The target was an ASCH domain-containing protein from Streptomyces, possibly a single domain of it.

Target sequence: MKALTVHQPWADAIAYGGKRIENRSWTPPAAAVGSTILIHAGKTFDPTARFVITDWKALDNWPDARGAIIATAVLAGHHRADGCCAPWGDARGHHWQLTDVQPLTEPVPCRGAQRLWTPGVAVQAIRTA

Starting minibinder sequence: SREERVAALVRLARSPSLRPETREALHAFFSRTYGVPAGEPELWPQLPDEAIERAERAIAALR

In silico complex, binder last:
């Protein structure tokens, strides 16, 4: 099972905030489409998010886990950005479409990596609510 | 008016009282979400009203 590292608060926005479009400059491998991926919260915070996420009370109450797997999602598809998918989609690059997002009951600490990567943690230890 | 709101945002983006990290985040927001080149405030009139409103709200809160 592959993982994708996402900066905060975008990782929490996926898990708890209804974000279903993830922005990447690259497309996923064809084999990953239709598969379940792990959402890994990285160590970095993106301050631009406060301009996109308008419910700051919700944002400030999210767990803000860092260096941990926090959710599972199905990578349902992707498309090139074309002025679509507001407010989550960027103007350029590729929009990855996520469905069936399931927050974990408890974050699983682990290091992240670039692109789609395979975590060293046992998949069966990952539990969703 | 919209013109007055955009002009105020341009003045604020150039103001030394705006924290540098907030200014950078504002430029990144316009550039990434709406495709308006960073650091070119003369192009901000092309932004939708939603973008202007979000920028105003965030800056008022972040100072």
């Amino acid at each position: 099972m592959k993982a994708l590292t996402v900066h905060q608060p975008w990782a929490d926005a996926i898990a708890y905030g209804g974000k279903r479009i993830e922005n990447r400059s690259w497309t996923p491998p064809a084999a990953a489409v239709g598969s379940t991926i792990l959402i890994h919260a990285g160590k970095t915070f993106d301050p631009t998010a406060r301009f996109v996420i308008t419910d700051w009370k919700a944002l400030d109450n999210w767990p803000d886990a860092r260096g941990a797997i926090i959710a599972t999602a199905v990578l349902a598809g992707h498309h090139r950005a074309d002025g679509c998918c507001a407010p989550w989609g960027d103007a350029r690059g590729h929009h990855w479409q996520l469905t069936d997002v399931q927050p974990l009951t408890e974050p699983v600490p682990c290091r992240g990596a670039q692109r789609l990567w395979t975590p060293g943690v046992a998949v069966q230890a990952i539990r969703t609510a | 008016s919209r013109e007055e709101r955009v002009a105020a945002l341009v003045r604020l983006a150039r103001s030394p009282s705006l924290r540098p990290e907030t200014r950078e985040a504002l430029h990144a927001f316009f550039s990434r979400t709406y495709g308006v080149p960073a650091g070119e405030p003369e192009l901000w009139p092309q932004l939708p009203d939603e973008a202007i409103e979000r920028a105003e709200r965030a800056i008022a809160a972040l100072r």

All structures and binding effects described here were predicted by computation, and none was measured.

## Variant 1

The starting design was the first parent, the design against which a variant was compared. Its Phe29, in helix 2, lay against target Phe51 and Val52 and was changed by p.Phe29Arg. The result, in short, was likely much worse binding. No reliable complex was obtained, probably because a charged side chain suited this hydrophobic patch poorly and lacked the ring's shape.

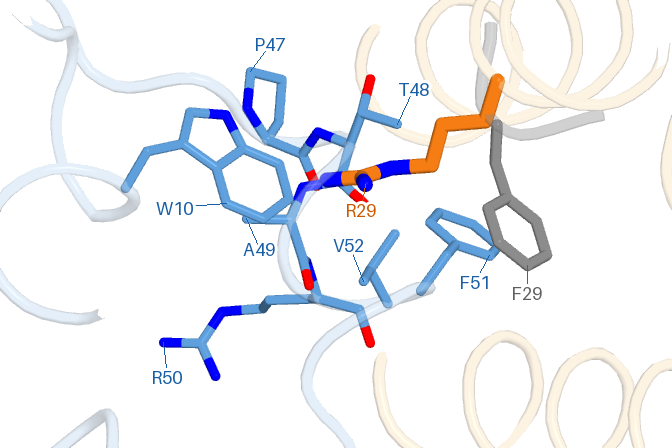
Binder p.Phe29Arg overlaid on the parent's pose near target Phe51 and Val52, with the old side chain gray, the new one orange and target residues blue. Each close-up shows one of several predicted models, with close polar atoms joined by dashes; some don't hold up in repeat predictions, and the text doesn't count them.

## Variant 2

The substitution p.Leu26Phe replaced a helix 2 leucine that touched target Phe51. According to the model, it probably lowered affinity sharply. The binder could not be placed with confidence, suggesting that a rigid ring did not fit the leucine's space.

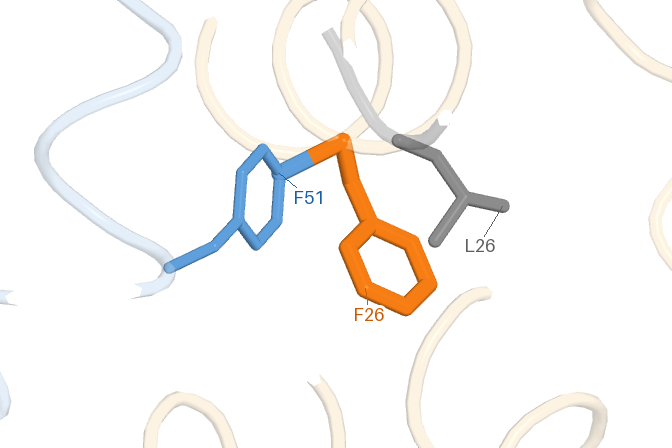
Binder p.Leu26Phe beside target Phe51.

## Variant 3

This variant combined p.Thr33Ser and p.Ala58Leu. Binder Thr33 had grazed target Val52, Pro87 and Gly89 to Ala91, while Ala58, in helix 4, had rested on target Phe51 and Trp56. The variant was predicted to bind far more weakly than the parent, and its pose was uncertain. Leucine may have crowded the aromatic rings, but the loss of threonine's methyl group could also have contributed.

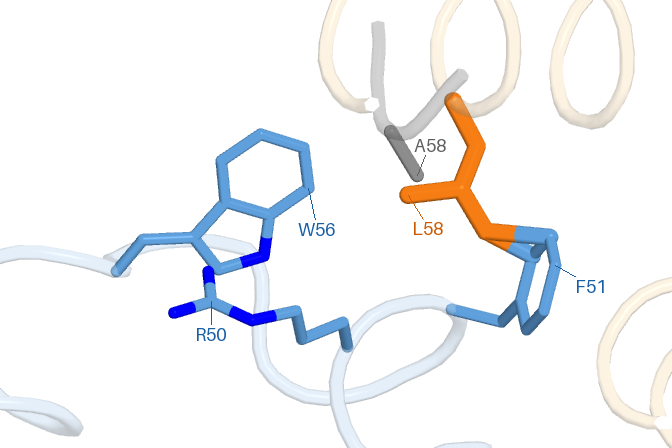
Binder p.Ala58Leu with target Arg50, Phe51 and Trp56.

## Variant 4

Binder Ala25, in helix 2, contacted target Pro47, Thr48 and Phe51. With p.Ala25Leu, the modelled interaction was reinforced. Leucine met the same residues, presumably burying more of their nonpolar surface. This variant became the parent.

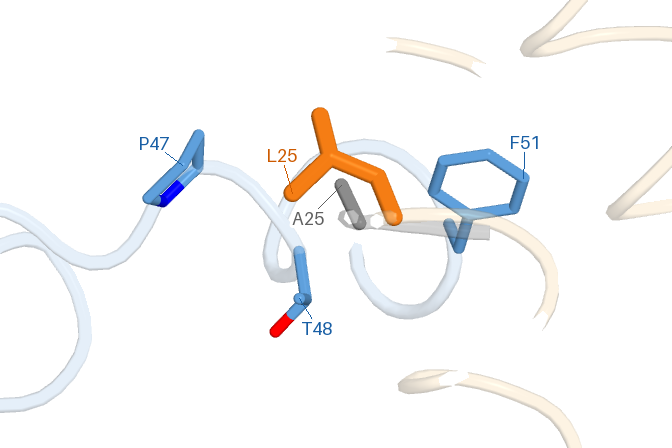
Binder p.Ala25Leu with target Pro47, Thr48 and Phe51.

## Variant 5

Next came p.Ala7Arg, p.Leu25Glu and p.Arg57Glu. Binder Ala7 had no consistent target contact, Leu25 covered target Pro47, Thr48 and Phe51, and Arg57 brushed target Thr54 and Trp56. Predicted binding was far worse than the parent's, with no dependable pose. A carboxylate on the nonpolar patch at binder position 25 was a plausible cause, although it was not tested alone.

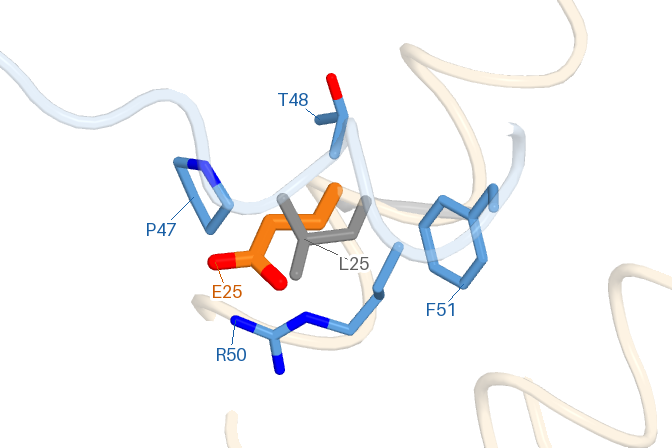
Binder p.Leu25Glu with target Pro47, Thr48 and Phe51.

## Variant 6

Here p.Leu25Phe accompanied p.Tyr34Met. Binder Leu25 sat on target Pro47, Thr48 and Phe51, and Tyr34 only skimmed target Ala86 and Ala91. The likely outcome was much poorer binding. The model found no convincing arrangement; phenylalanine may have been too bulky, though the methionine's effect could not be separated.

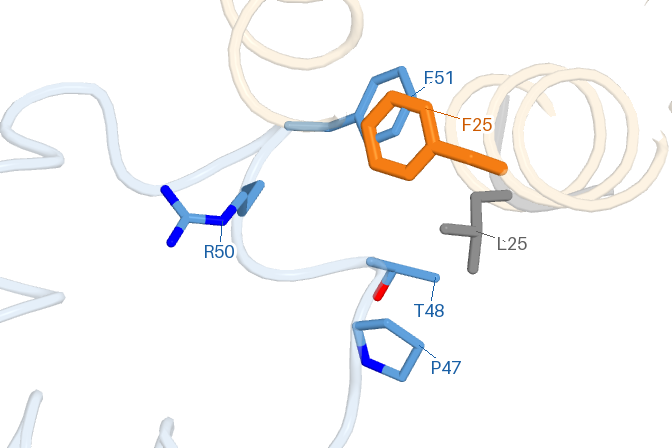
Binder p.Leu25Phe overlaid on the parent's pose near target Pro47, Thr48 and Phe51.

## Variant 7

Both p.Glu24Arg and p.Thr33Val fell in helix 2, where Glu24 had no persistent target contact and Thr33 now touched target Pro87. The model indicated that the pair probably raised affinity. Binder Arg24 also lacked a lasting contact, and Val33 still met target Pro87. Exchanging a hydroxyl for a methyl may have suited the proline ring, but the charge reversal could also have helped. Both substitutions were carried forward.

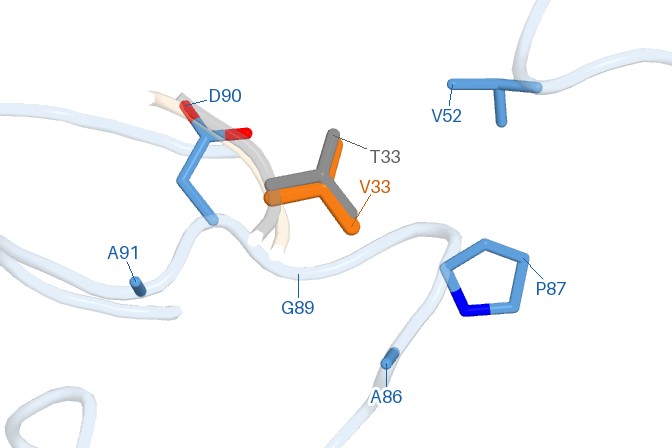
Binder p.Thr33Val with target Val52, Pro87 and Ala91.

## Variant 8

This variant carried p.Glu21Leu, p.Leu25Phe and p.Leu62Met. Binder Glu21 did not regularly reach the target, Leu25 contacted target Pro47, Thr48 and Phe51, and Leu62 contacted target Phe51 and Trp56. It was expected to bind much more weakly than the parent. No trustworthy pose emerged, which again cast suspicion on binder Phe25 without isolating it.

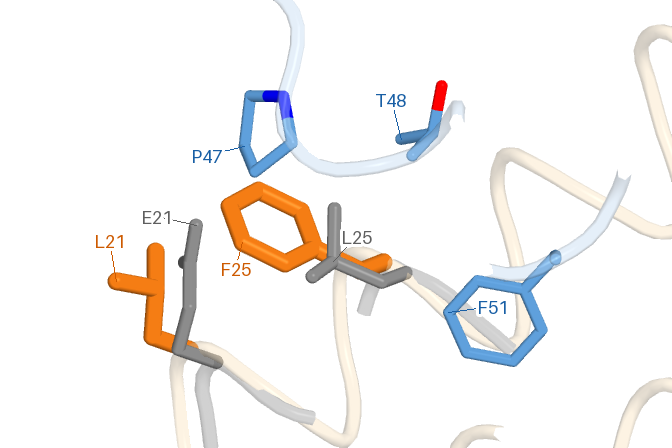
Binder p.Leu25Phe and p.Glu21Leu with target Pro47, Thr48 and Phe51.

## Variant 9

Binder Arg32 formed a salt bridge with target Asp46, hydrogen-bonded to target Thr48, touched target Asp90 and shared a backbone hydrogen bond with target Ala91. With p.Arg32Leu, the predicted interaction was severely undermined. The complex could not be modelled reliably, probably because leucine offered neither charge nor side-chain hydrogen bonds to this acidic site.

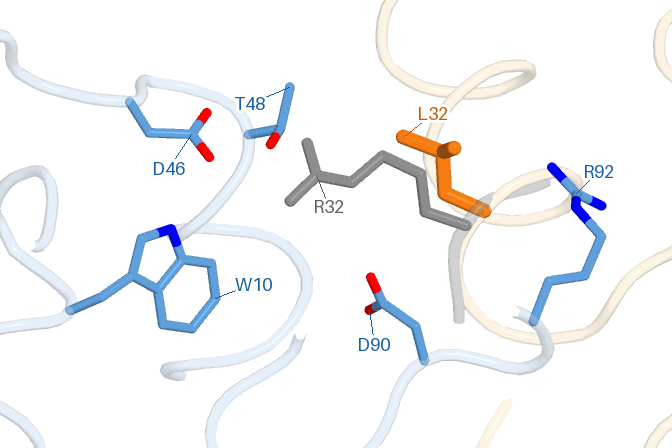
Binder p.Arg32Leu with target Asp46, Thr48 and Asp90.

## Variant 10

The substitution p.Leu25Gln altered the residue covering target Pro47, Thr48 and Phe51. Computed binding was worse than the parent's. Glutamine kept the same neighbours, but its polar amide was probably less suited to burial against them.

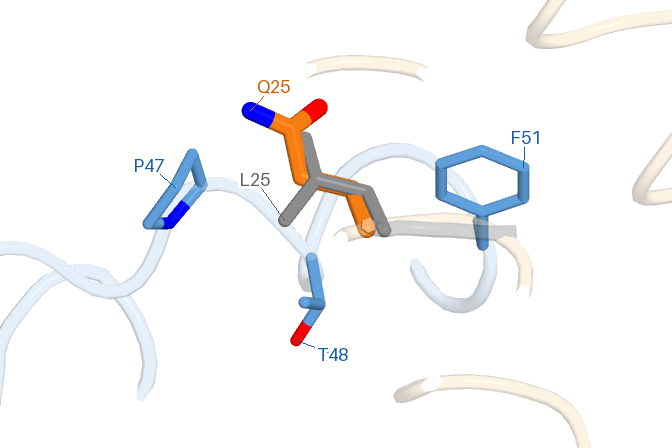
Binder p.Leu25Gln with target Pro47, Thr48 and Phe51.

## Variant 11

This variant joined p.Leu25Tyr, p.Val33Ser and p.Ala58Tyr. Binder Leu25 had met target Pro47, Thr48 and Phe51, Val33 had met target Pro87, and Ala58 had met target Phe51. In brief, binding was likely far worse, and the binder's placement was unresolved. The tyrosines may have crowded target Phe51, and serine offered less nonpolar surface, but the blame could not be apportioned.

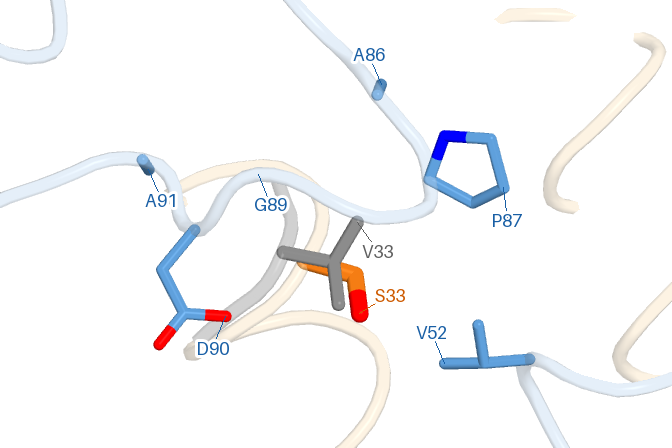
Binder p.Val33Ser overlaid on the parent's pose near target Val52, Pro87 and Ala91.

## Variant 12

The substitution p.Phe29Leu exchanged the ring against target Phe51 and Val52 for an aliphatic group. By the model's estimate, it probably reduced affinity greatly. As with arginine, no credible pose resulted, so hydrophobicity alone seemed insufficient and the ring's size or flat face probably mattered.

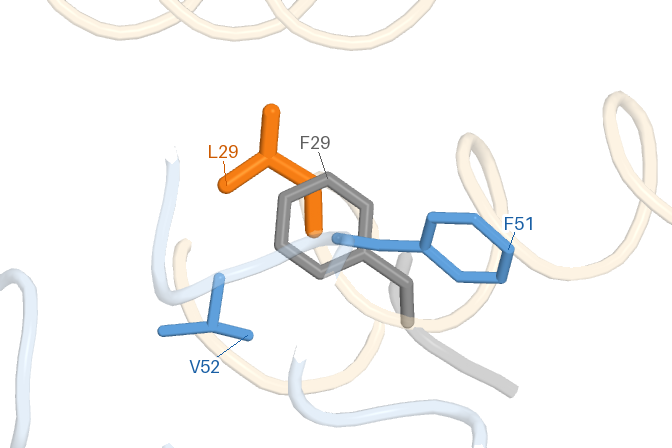
Binder p.Phe29Leu with target Phe51 and Val52.

## Variant 13

Here p.Leu25Ala was combined with p.Arg57Glu and p.Ala58Val. Binder Leu25 had covered target Pro47, Thr48 and Phe51, Arg57 had grazed target Thr54, and Ala58 had touched target Phe51. The variant was predicted to bind more strongly than the parent and took its place.

Binder Ala25 retained target Pro47 and Phe51, Val58 reached target Trp56 as well as Phe51, and Glu57 made no stable contact. Elsewhere, binder Glu21 gained contact with target Pro47, and binder Ala28 with target Thr48. Binder Arg54 exchanged a hydrogen bond to the backbone of target Val52 for one to that of Arg50, and both it and binder Val33 left target Pro87. These shifts suggested that the binder had settled differently, perhaps explaining why alanine now served where leucine had earlier been favored. No substitution could be credited individually.

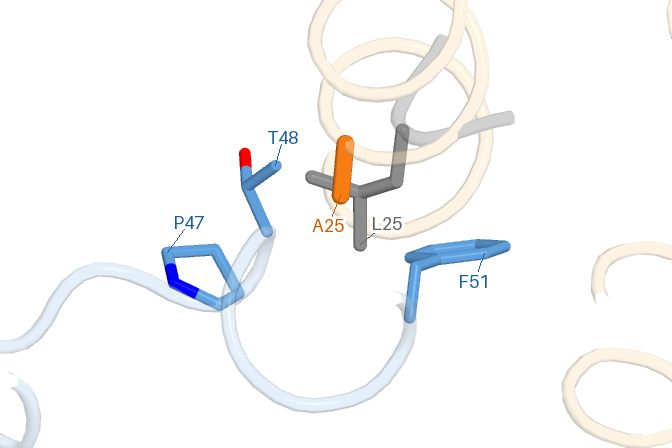
Binder p.Leu25Ala with target Pro47, Thr48 and Phe51.

## Variant 14

Binder Ala28 lay against target Thr48. With p.Ala28Tyr, the modelled interaction was greatly weakened. Tyrosine still touched that threonine and binder Val58 gained target Arg50, but binder Glu21 lost target Pro47. The large ring may have displaced helix 2.

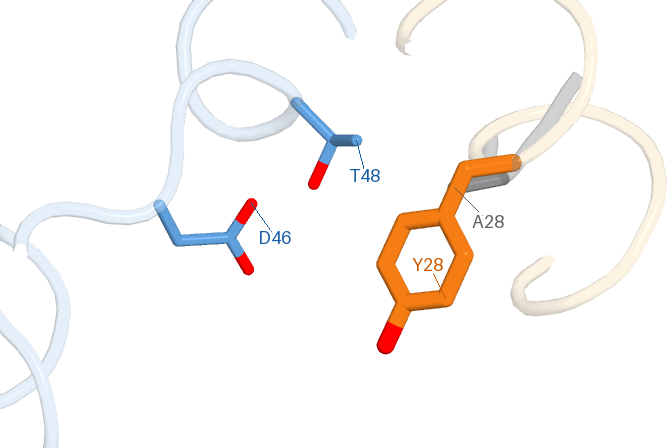
Binder p.Ala28Tyr with target Asp46 and Thr48.

## Variant 15

This variant paired p.Ala25Gln with p.Phe30Leu. Binder Ala25 touched target Pro47 and Phe51, whereas Phe30 had no sustained target contact. Predicted binding fell far below the parent's.

Binder Gln25 met target Pro47 and Thr48 but not Phe51, and Leu30 made no regular contact. Binder Glu21 and Ala28 lost their contacts, while binder Arg32 and Val33 settled against target Asp90 and Pro87, respectively. Glutamine again seemed a poor match, although Leu30 might have disturbed the binder's own fold.

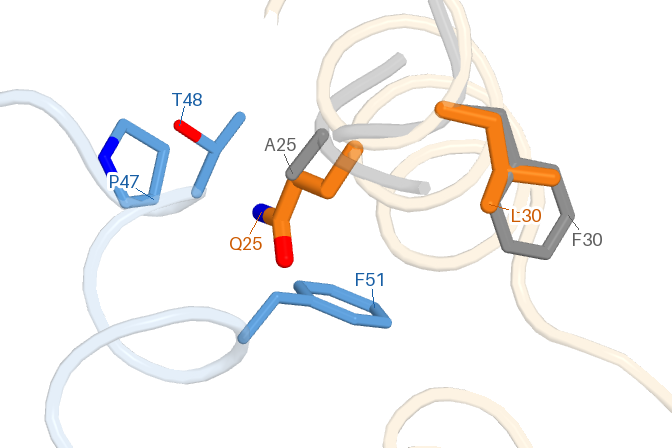
Binder p.Ala25Gln and p.Phe30Leu with target Pro47, Thr48 and Phe51.

## Variant 16

The substitution p.Ala25Trp enlarged the residue facing target Pro47 and Phe51. The likely result was much worse binding. Tryptophan added target Thr48 to those neighbours and binder Val33 regained target Pro87, but binder Glu21 and Ala28 lost touch with the target. The indole probably propped this part of helix 2 away from the surface.

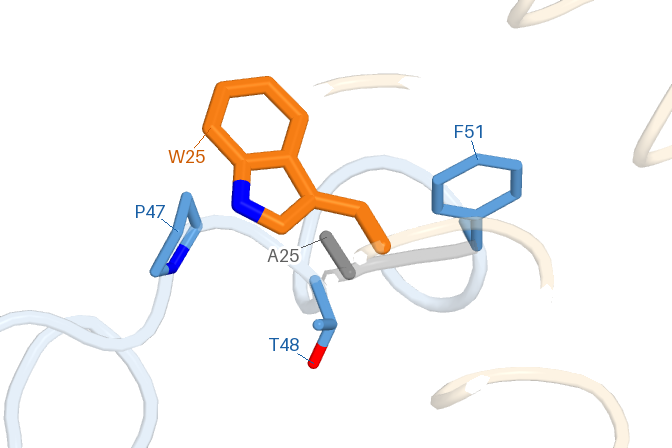
Binder p.Ala25Trp with target Pro47, Thr48 and Phe51.

## Variant 17

The substitution p.Val58Gly removed a side chain resting on target Phe51 and Trp56. In the model, it probably lowered affinity substantially. Glycine scarcely reached either ring. Binder Leu62 gained target Phe51 and binder Val33 formed a backbone hydrogen bond with target Ala91, but binder Glu21 lost target Pro47 and binder Arg54 lost its bond to the backbone of target Ile53. Glycine probably left a gap and may also have loosened helix 4.

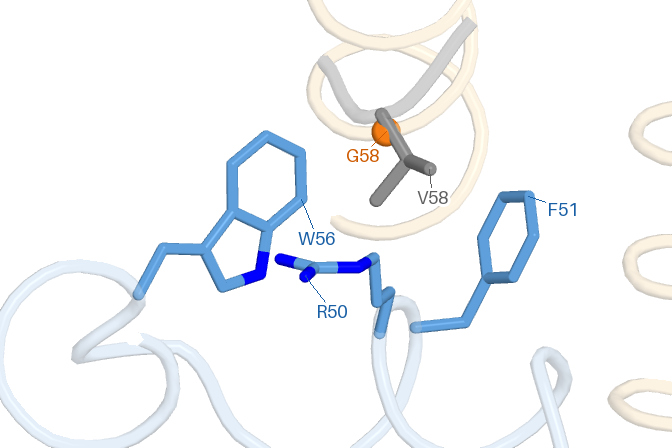
Binder p.Val58Gly with target Arg50, Phe51 and Trp56.

## Variant 18

This variant combined p.Arg32Tyr, p.Val33Thr and p.Arg54Ala. Binder Arg32 had formed salt bridges with target Asp46 and Asp90 and a backbone hydrogen bond with target Ala91, and Val33 had brushed target Val52 and Ala91. Binder Arg54 had touched target Thr54 and hydrogen-bonded to the backbone of target Arg50, Phe51 and Ile53. The variant was expected to bind far more weakly than the parent, and no well-defined complex was found. Losing both arginines' polar interactions was a plausible cause, though the individual effects were unresolved.

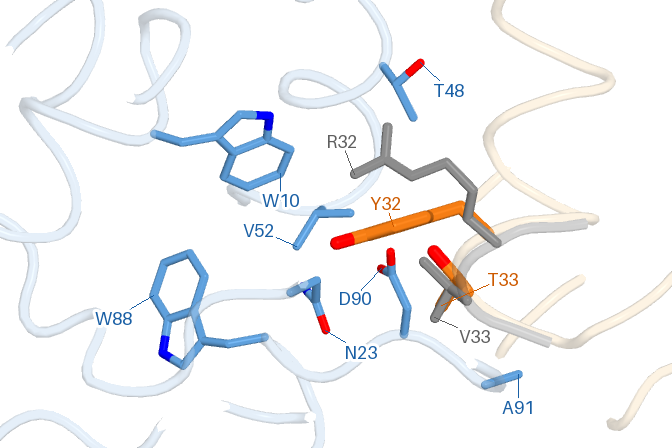
Binder p.Arg32Tyr and p.Val33Thr overlaid on the parent's pose near target Thr48, Val52, Asp90 and Ala91.

## Variant 19

Binder Glu21 leaned on target Pro47. With p.Glu21Gln, the predicted interaction was essentially undisturbed. Glutamine preserved the contact, which apparently did not depend on charge. The parent was retained.

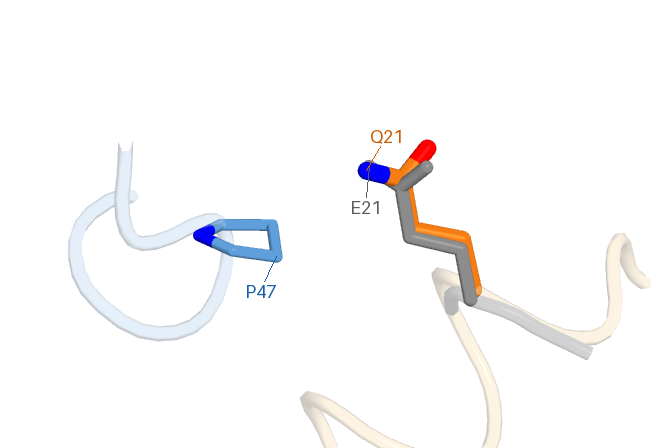
Binder p.Glu21Gln beside target Pro47.

## The final design and the target's preferences

The best design was variant 13, which differed from the start by p.Glu24Arg, p.Thr33Val, p.Arg57Glu and p.Ala58Val. It was predicted to bind far better than the starting design, and its interface was modelled with confidence.

Final sequence: SREERVAALVRLARSPSLRPETRRALHAFFSRVYGVPAGEPELWPQLPDEAIERAEEVIAALR

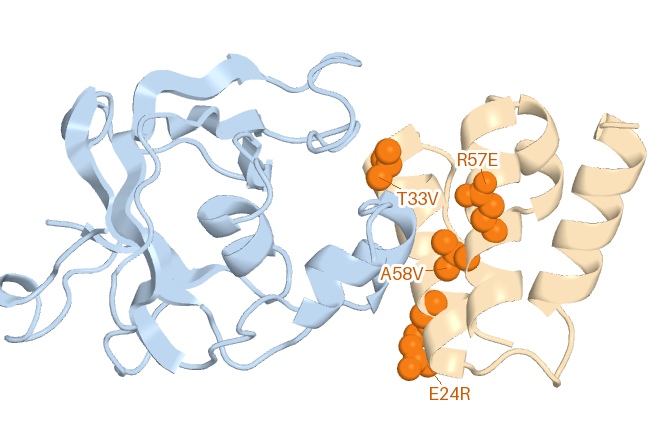
The final complex, with the target pale blue, the binder pale orange and side chains that differ from the start shown as orange spheres.

The predictions favored a closely fitted nonpolar surface around target Phe51, Val52 and Trp56. On the binder, this meant an aromatic ring at position 29, leucine at 26 and a compact side chain such as valine at 58, with Ala61 and Leu62 against target Trp56. Facing target Pro47 and Thr48, they favored a small residue at binder position 28 and alanine or leucine at 25, depending on the accompanying substitutions. Binder position 21 accepted either glutamate or glutamine.

Around this core, the predictions favored keeping binder Arg32 for target Asp46 and Asp90. Binder Arg54 and Gly35 supplied hydrogen bonds to the target backbone near Phe51 and to target Arg92, respectively, although neither was tested alone. The predictions disfavored aromatic or polar residues at binder position 25, added bulk at 26 or 28, glycine at 58 and the loss of Phe29 or Arg32. Leucine and tyrosine at 58 and serine at 33 were also suspect, but appeared only alongside other substitutions.